# Editing a minibinder against an Actinacidiphila oxidoreductase

A tryptophan, bearing the largest of the standard side chains, sits on a loop in the binding site of this oxidoreductase from Actinacidiphila, possibly one domain of the enzyme. A 64-residue minibinder meets it with two helices joined by a loop. All structures here are modeled, so every effect on binding is a prediction, not a measurement.

Target: MTILTPDLRALIESGPLTHLSTVNPDGSPQSTLIWIGLDGDDIVSAHMMLRQKVRNVQREPRVVLTFTAPATPGAMLAPYAFLHAKATVEEGGARDLLTRLGKVYVAPDYEFPLPPGEGYLLRYAVERVGGVGPWAPPM

Starting binder: SKEEIIRRVKNYKRFFLAEFFGLDNDYPKGEISEEELKESEELQEKINKILRKLLKKRGVDLQL

The two are predicted to dock like this:
């Protein structure tokens, strides 16, 4: 069984607002908001700008992704996930991914007016999953 | 639903602020130049026009 269970894949595909935690050069954490998608067994994100998060991943690939979903009416806890992953930066595919994710996160008829450039695609190989939901180990 | 598109547009704006303005404190202070900030503001206006059209098509009046 893959680490990305069907329920976790469904949550990822629903367009959750995702926090990416990376490691700064001085060892301190950085947290930022990203969009995510799936590419096979990997999670992917894309970024048009070379920001600190991309430089952080290039130096230190150990990252964490976290995201939540709304509680079901009557549920005590909203689902959430935290994923420990190794990230890499790839050339190519960033514009196509952001266009696709714009439709997922905003609306099917949204056309993201991306600035010029190839951007950066981040690929996350997930190693450990937790949180609240069917993807989490039994408590 | 109208509630869902409102949520998505609000979440998009949080993503945009993080990605293009760095307002979620995602890197050391001072890494966005005045020129980059102006470019991000121009992109934001372009996106807001698109979002207003999408919201209007769905009967939603949301200030951006």

Each round edits the working design, the best binder so far.

## Round 1

Asp26Lys + Leu43Phe + Leu51Phe changes binder residues touching target Gln30, Pro113 and Pro115, and Tyr110, respectively. Compared with the working design, it produces much looser predicted binding. No reliable pose emerges; the larger rings may crowd the second helix's interface.

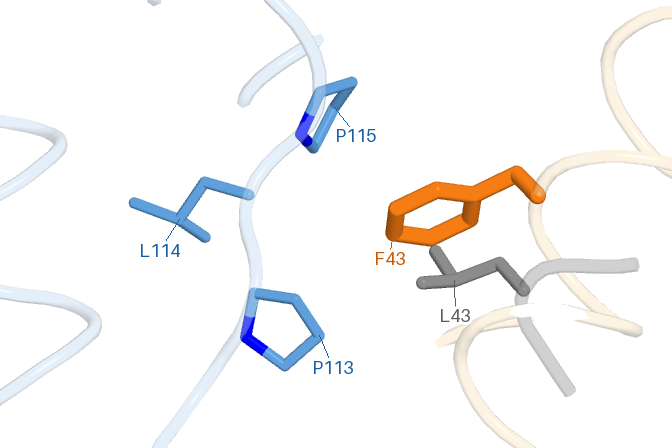
Leu43Phe beside target Pro113 and Pro115, with the old side chain gray, the new one orange and target residues blue. Each close-up shows one of several predicted models, with close polar atoms joined by dashes; the text goes by what most predictions agree on, which may be fewer bonds.

## Round 2

Phe15Arg + Ala18Arg alters the first helix, where Phe15 rests on target Ile34, Trp35 and Phe112, and Ala18 on target Leu33. Should the binder carry both, its predicted affinity falls sharply. Its placement becomes uncertain, plausibly because this greasy patch cannot compensate for burying charges.

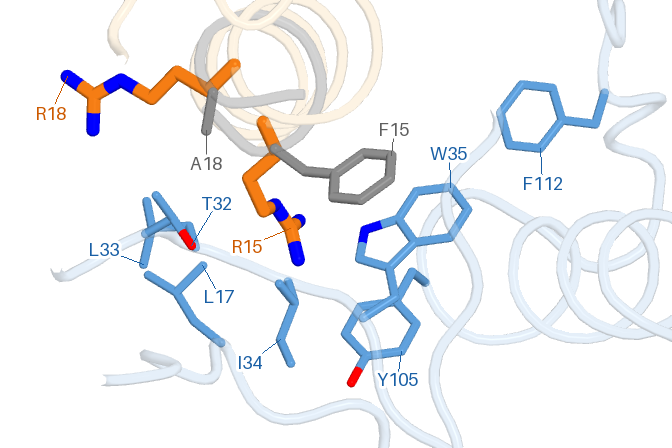
Phe15Arg + Ala18Arg near target Leu33, Ile34, Trp35 and Phe112.

## Round 3

Next comes Glu19Lys + Leu43Gln + Ile50Ala. Binder Glu19 hydrogen-bonds to target His47 and pairs with Lys53, while binder Leu43 and Ile50 cover target Pro113 and its neighbors. Modeling suggests the binder loses affinity. Its Gln43 gains a hydrogen bond to target Pro113's backbone, but Lys19 forfeits both polar links and Ala50 no longer reaches target Tyr110. Placing lysine near lysine probably hurts.

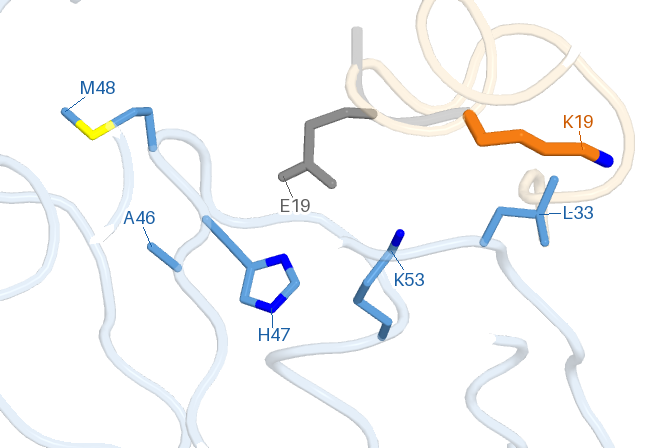
Glu19Lys near target Leu33, His47 and Lys53.

## Round 4

Asp26Ser + Lys57Arg replaces a contact with target Gln30 and a salt-bridge partner of target Asp109. Predicted binding is about equivalent. Binder Arg57 keeps the bridge, while Ser26 makes no lasting contact, suggesting that the aspartate contributes little.

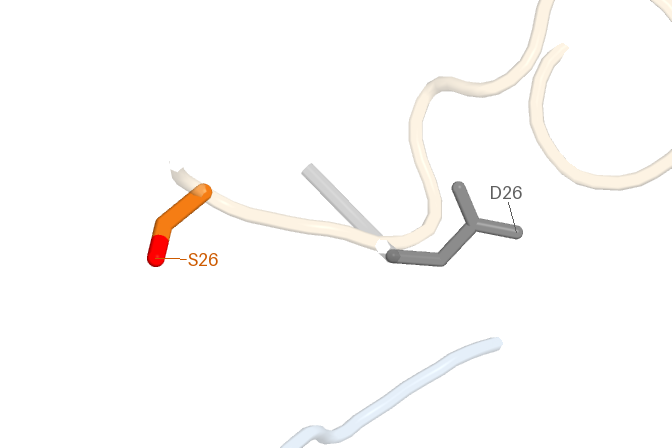
Asp26Ser, with the old binder laid onto the new pose and no target residue near enough to draw.

## Round 5

In Tyr12Phe + Arg14Lys + Lys57Ile, the outgoing tyrosine lies against target Trp35 and Val106 and hydrogen-bonds to Tyr110. The arginine touches target Leu17, and the lysine pairs with target Asp109. With these edits, expected affinity drops steeply. The model finds no dependable pose, perhaps because both the hydroxyl and the salt bridge are gone.

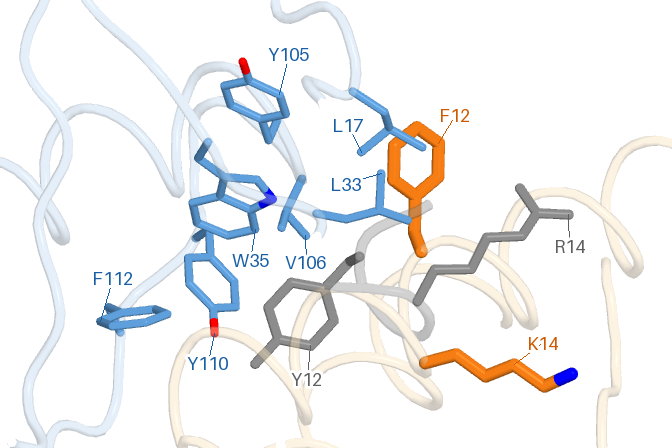
Tyr12Phe + Arg14Lys near target Leu17, Trp35, Val106 and Tyr110.

## Round 6

Glu31Leu + Arg58His changes the binder's salt-bridge partners for target Arg55 and Asp109. Modeling indicates a large loss of affinity. Binder Leu31 only grazes the target, His58 makes no stable contact, and Leu54 leaves target Asp109 and Tyr110. The charge pairs probably help secure the interface's edges.

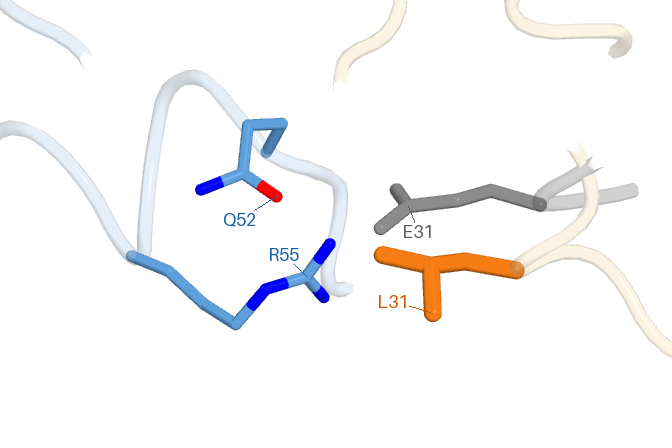
Glu31Leu beside target Gln52 and Arg55.

## Round 7

Asp26Pro + Ile32Val edits loop residues that touch target Gln30 and Arg51. The pair yields roughly unchanged predicted binding. Binder Pro26 has no persistent contact and Val32 just brushes target Arg51, so neither original contact seems essential.

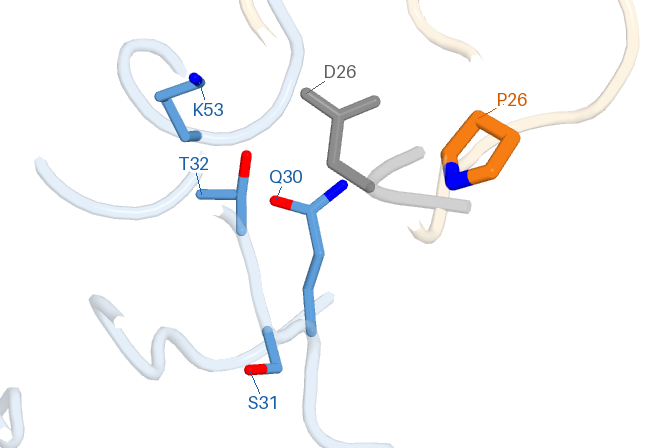
Asp26Pro near target Gln30, Ser31 and Thr32.

## Round 8

Asp24Asn + Glu36Met + Leu51Glu replaces residues that touch target Leu33, pair with target Arg51 and rest on target Tyr110, respectively. Should the binder carry them, its computed affinity falls greatly. No convincing pose remains. Removing a salt bridge and pressing a charge against an aromatic ring could each contribute.

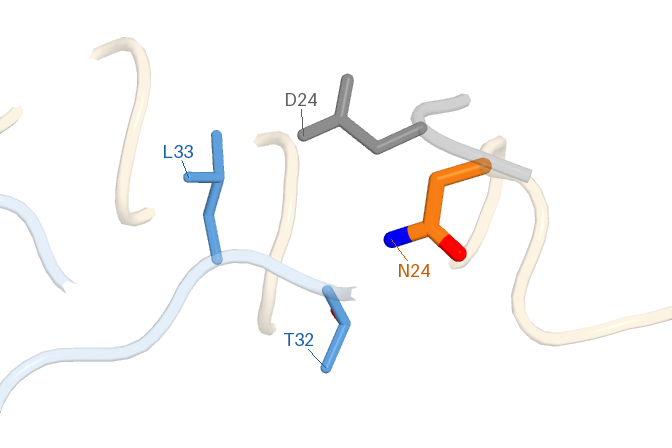
Asp24Asn beside target Thr32 and Leu33, with the variant laid onto the earlier pose.

## Round 9

Tyr12His + Ile47Val revisits the ring that meets target Trp35, Val106 and Tyr110, and trims a side chain lying on target Phe112 and Pro113. Modeling suggests the binder gains affinity, and this becomes the working design. Binder His12 keeps the hydrogen bond to target Tyr110 and now also packs against Tyr110 and Phe112, while binder Val47 retains its predecessor's contacts. A compact polar ring may fit better, though neither edit is tested alone.

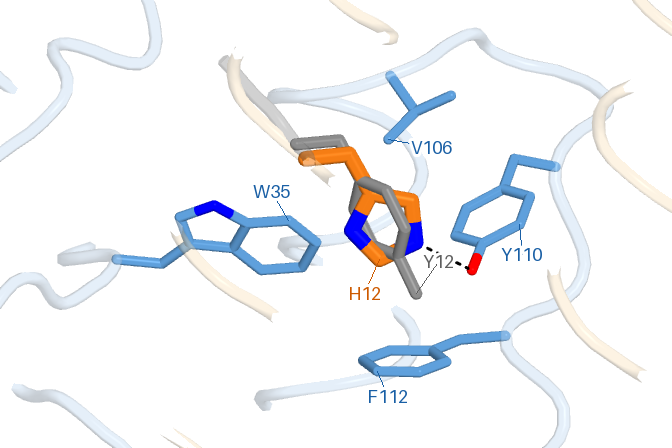
Tyr12His among target Trp35, Val106, Tyr110 and Phe112.

## Round 10

Arg8Phe + Lys46Ile replaces an arginine that touches target Tyr105 and Val106 and hydrogen-bonds to Val104's backbone, plus a lysine resting on target Pro113. Against the working design, predicted binding is far looser. The pose is unresolved, possibly because phenylalanine cannot supply that hydrogen bond.

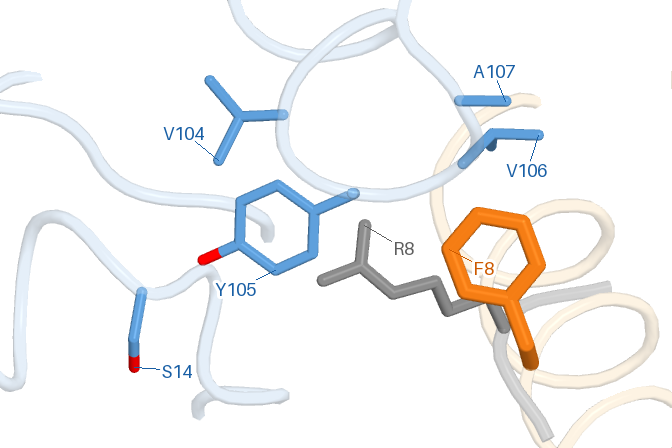
Arg8Phe near target Val104, Tyr105 and Val106, with the variant laid onto the earlier pose.

## Round 11

Now consider Arg14His + Asp24Asn + Leu54Ala. The arginine touches target Leu17, the aspartate now meets target Thr32 and pairs with Lys53, and the leucine covers target Asp109 and Tyr110. With these edits, expected affinity falls. Binder His14 adds contact with target Leu33 and binder Asn24 hydrogen-bonds to target Thr32, but the lost salt bridge and Ala54's short reach probably outweigh those gains.

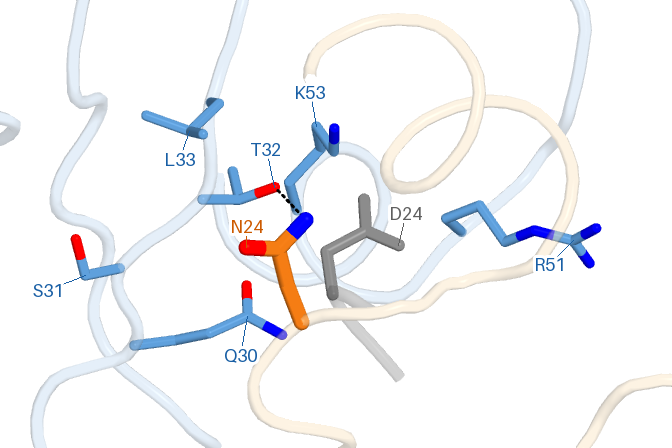
Asp24Asn near target Thr32, Leu33 and Lys53.

## Round 12

Ile5Met + Phe16Met + Asp26Glu changes residues that skim target Val106 and Ala107, pack on target Phe112, and hydrogen-bond to target Gln30, respectively. In the model, the binder gains affinity, and all three edits carry forward. Binder Met5 reaches target Val106, binder Met16 stays on target Phe112, and Glu26 has no regular partner. Flexible methionines may settle more snugly, but the contacts explain little.

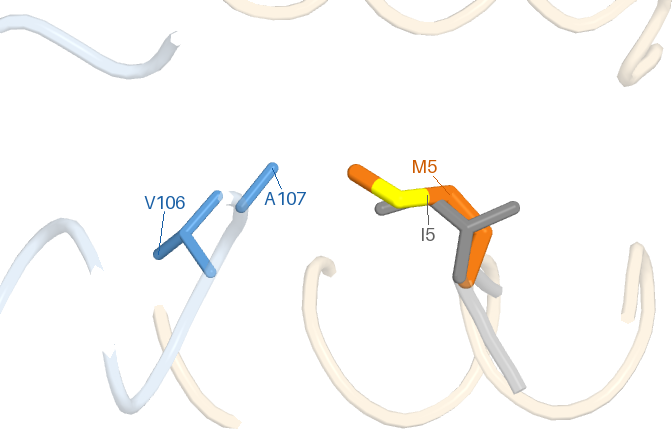
Ile5Met beside target Val106 and Ala107.

## Round 13

Arg8Phe + His12Ser + Ala18Gln alters residues that now hydrogen-bond to target Val106's backbone, nestle between target Trp35 and Tyr110, and touch target Leu33, respectively. The combination produces much weaker predicted binding. Binder Phe8 touches target Val106 without the hydrogen bond, Ser12 loses steady contact, and Gln18 hardly reaches the target. The first helix apparently loses its anchors.

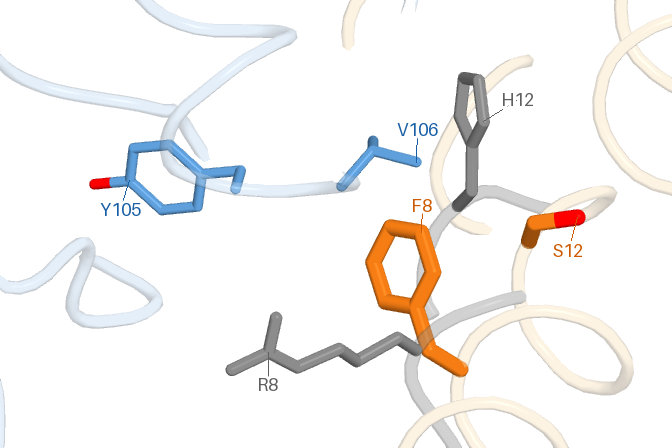
His12Ser + Arg8Phe near target Tyr105 and Val106, with the old binder laid onto the new pose.

## Round 14

Asn25Asp + Tyr27Asp + Ile32Pro reworks the binder's loop. The asparagine grazes target Gln30, the tyrosine lies on target Asn24, Pro25, Asp26 and Gln52, and the isoleucine touches target Arg51. Should the binder carry these edits, its predicted affinity rises, making this the working design. Binder Asp25 meets target Arg51 and hydrogen-bonds to Gln52's backbone, while binder Asp27 pairs with target Arg55. Added negative charge likely suits this basic patch; binder Pro32, with no steady contact, may shape the loop.

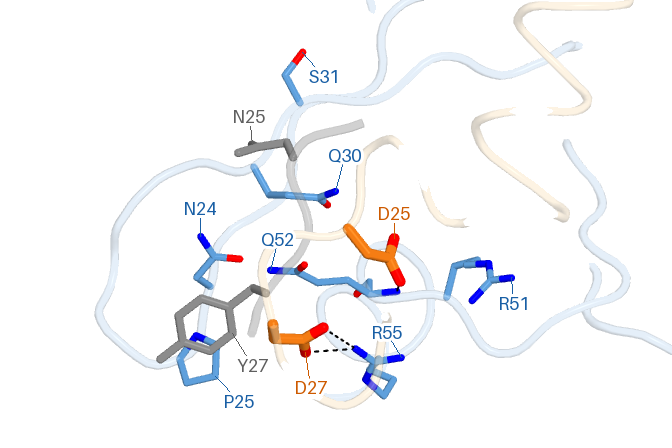
Tyr27Asp + Asn25Asp near target Arg51, Gln52 and Arg55.

## Round 15

Met5Leu + His12Phe + Phe15Val changes a residue now only skimming target Val106, the hydrogen-bond partner of target Tyr110, and the ring on target Ile34, Trp35, Leu98 and Phe112. Modeling suggests a severe loss of affinity. Binder Leu5 remains peripheral, Phe12 keeps the packing without the hydrogen bond, and Val15 reaches only target Leu33 and Trp35. Both the missing bond and the lost bulk probably matter.

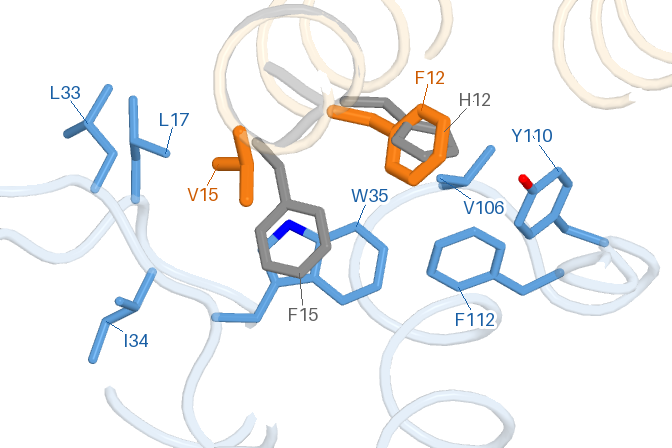
His12Phe + Phe15Val near target Ile34, Trp35, Tyr110 and Phe112.

## Round 16

Arg8Lys + Asn11Ser + Phe20His replaces the hydrogen-bond donor to target Val106's backbone, a contact with target Leu17, and a ring against target Met48, Met49 and Pro115. Relative to the working design, predicted binding is much looser. Binder Lys8 loses the hydrogen bond, while Ser11 and His20 make only glancing contacts. The methionine-lined patch likely prefers a nonpolar ring.

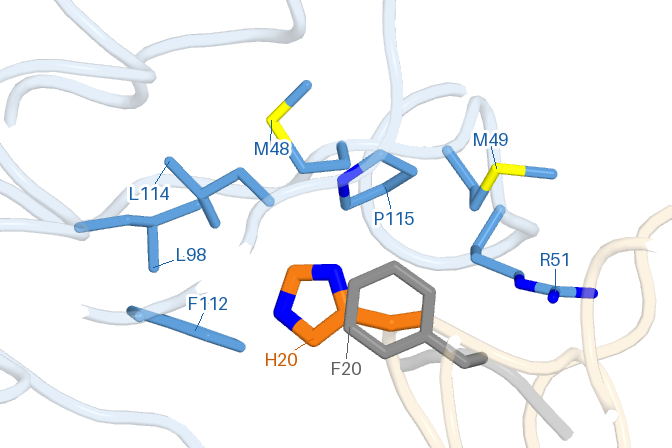
Phe20His near target Met48, Met49 and Pro115.

## What this target wants

The best design comes from round 14 and is predicted to bind far better than the start. It carries Ile5Met + Tyr12His + Phe16Met + Asn25Asp + Asp26Glu + Tyr27Asp + Ile32Pro + Ile47Val.

Final binder: SKEEMIRRVKNHKRFMLAEFFGLDDEDPKGEPSEEELKESEELQEKVNKILRKLLKKRGVDLQL

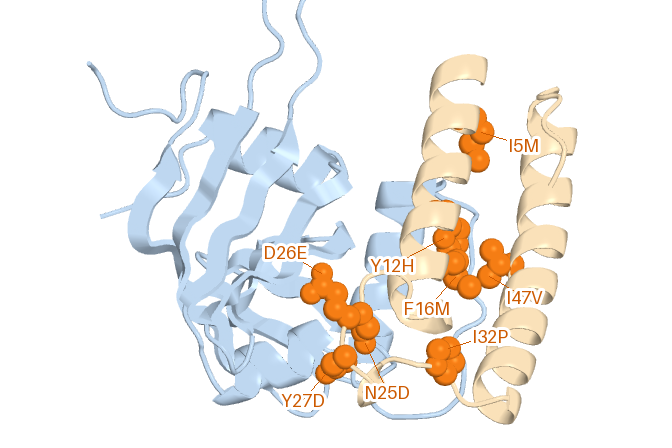
The whole final complex, with the target pale blue, the binder pale orange and side chains that differ from the start as orange spheres.

Because edits come in groups, individual preferences remain inferences. On the binder's first helix, the predictions favor large nonpolar rings at 15 and 20, facing target Trp35 and Phe112, and Met48 and Met49, respectively. They favor a hydrogen-bonding ring at 12 for target Tyr110, and arginine at 8 for the backbone around target Val106. On the second helix, aliphatic side chains at 43, 47, 50, 51 and 54 suit the target stretch from Tyr110 to Pro115.

Around this core, the predictions favor acidic binder residues at 19, 24, 25, 27, 31 and 36, near target Arg51, Lys53 and Arg55, and basic ones at 57 and 58 for target Asp109. Binder positions 26 and 32 appear more tolerant. The models argue against burying charges in nonpolar patches, shrinking the central phenylalanine, or giving up hydrogen bonds and salt bridges without replacing them.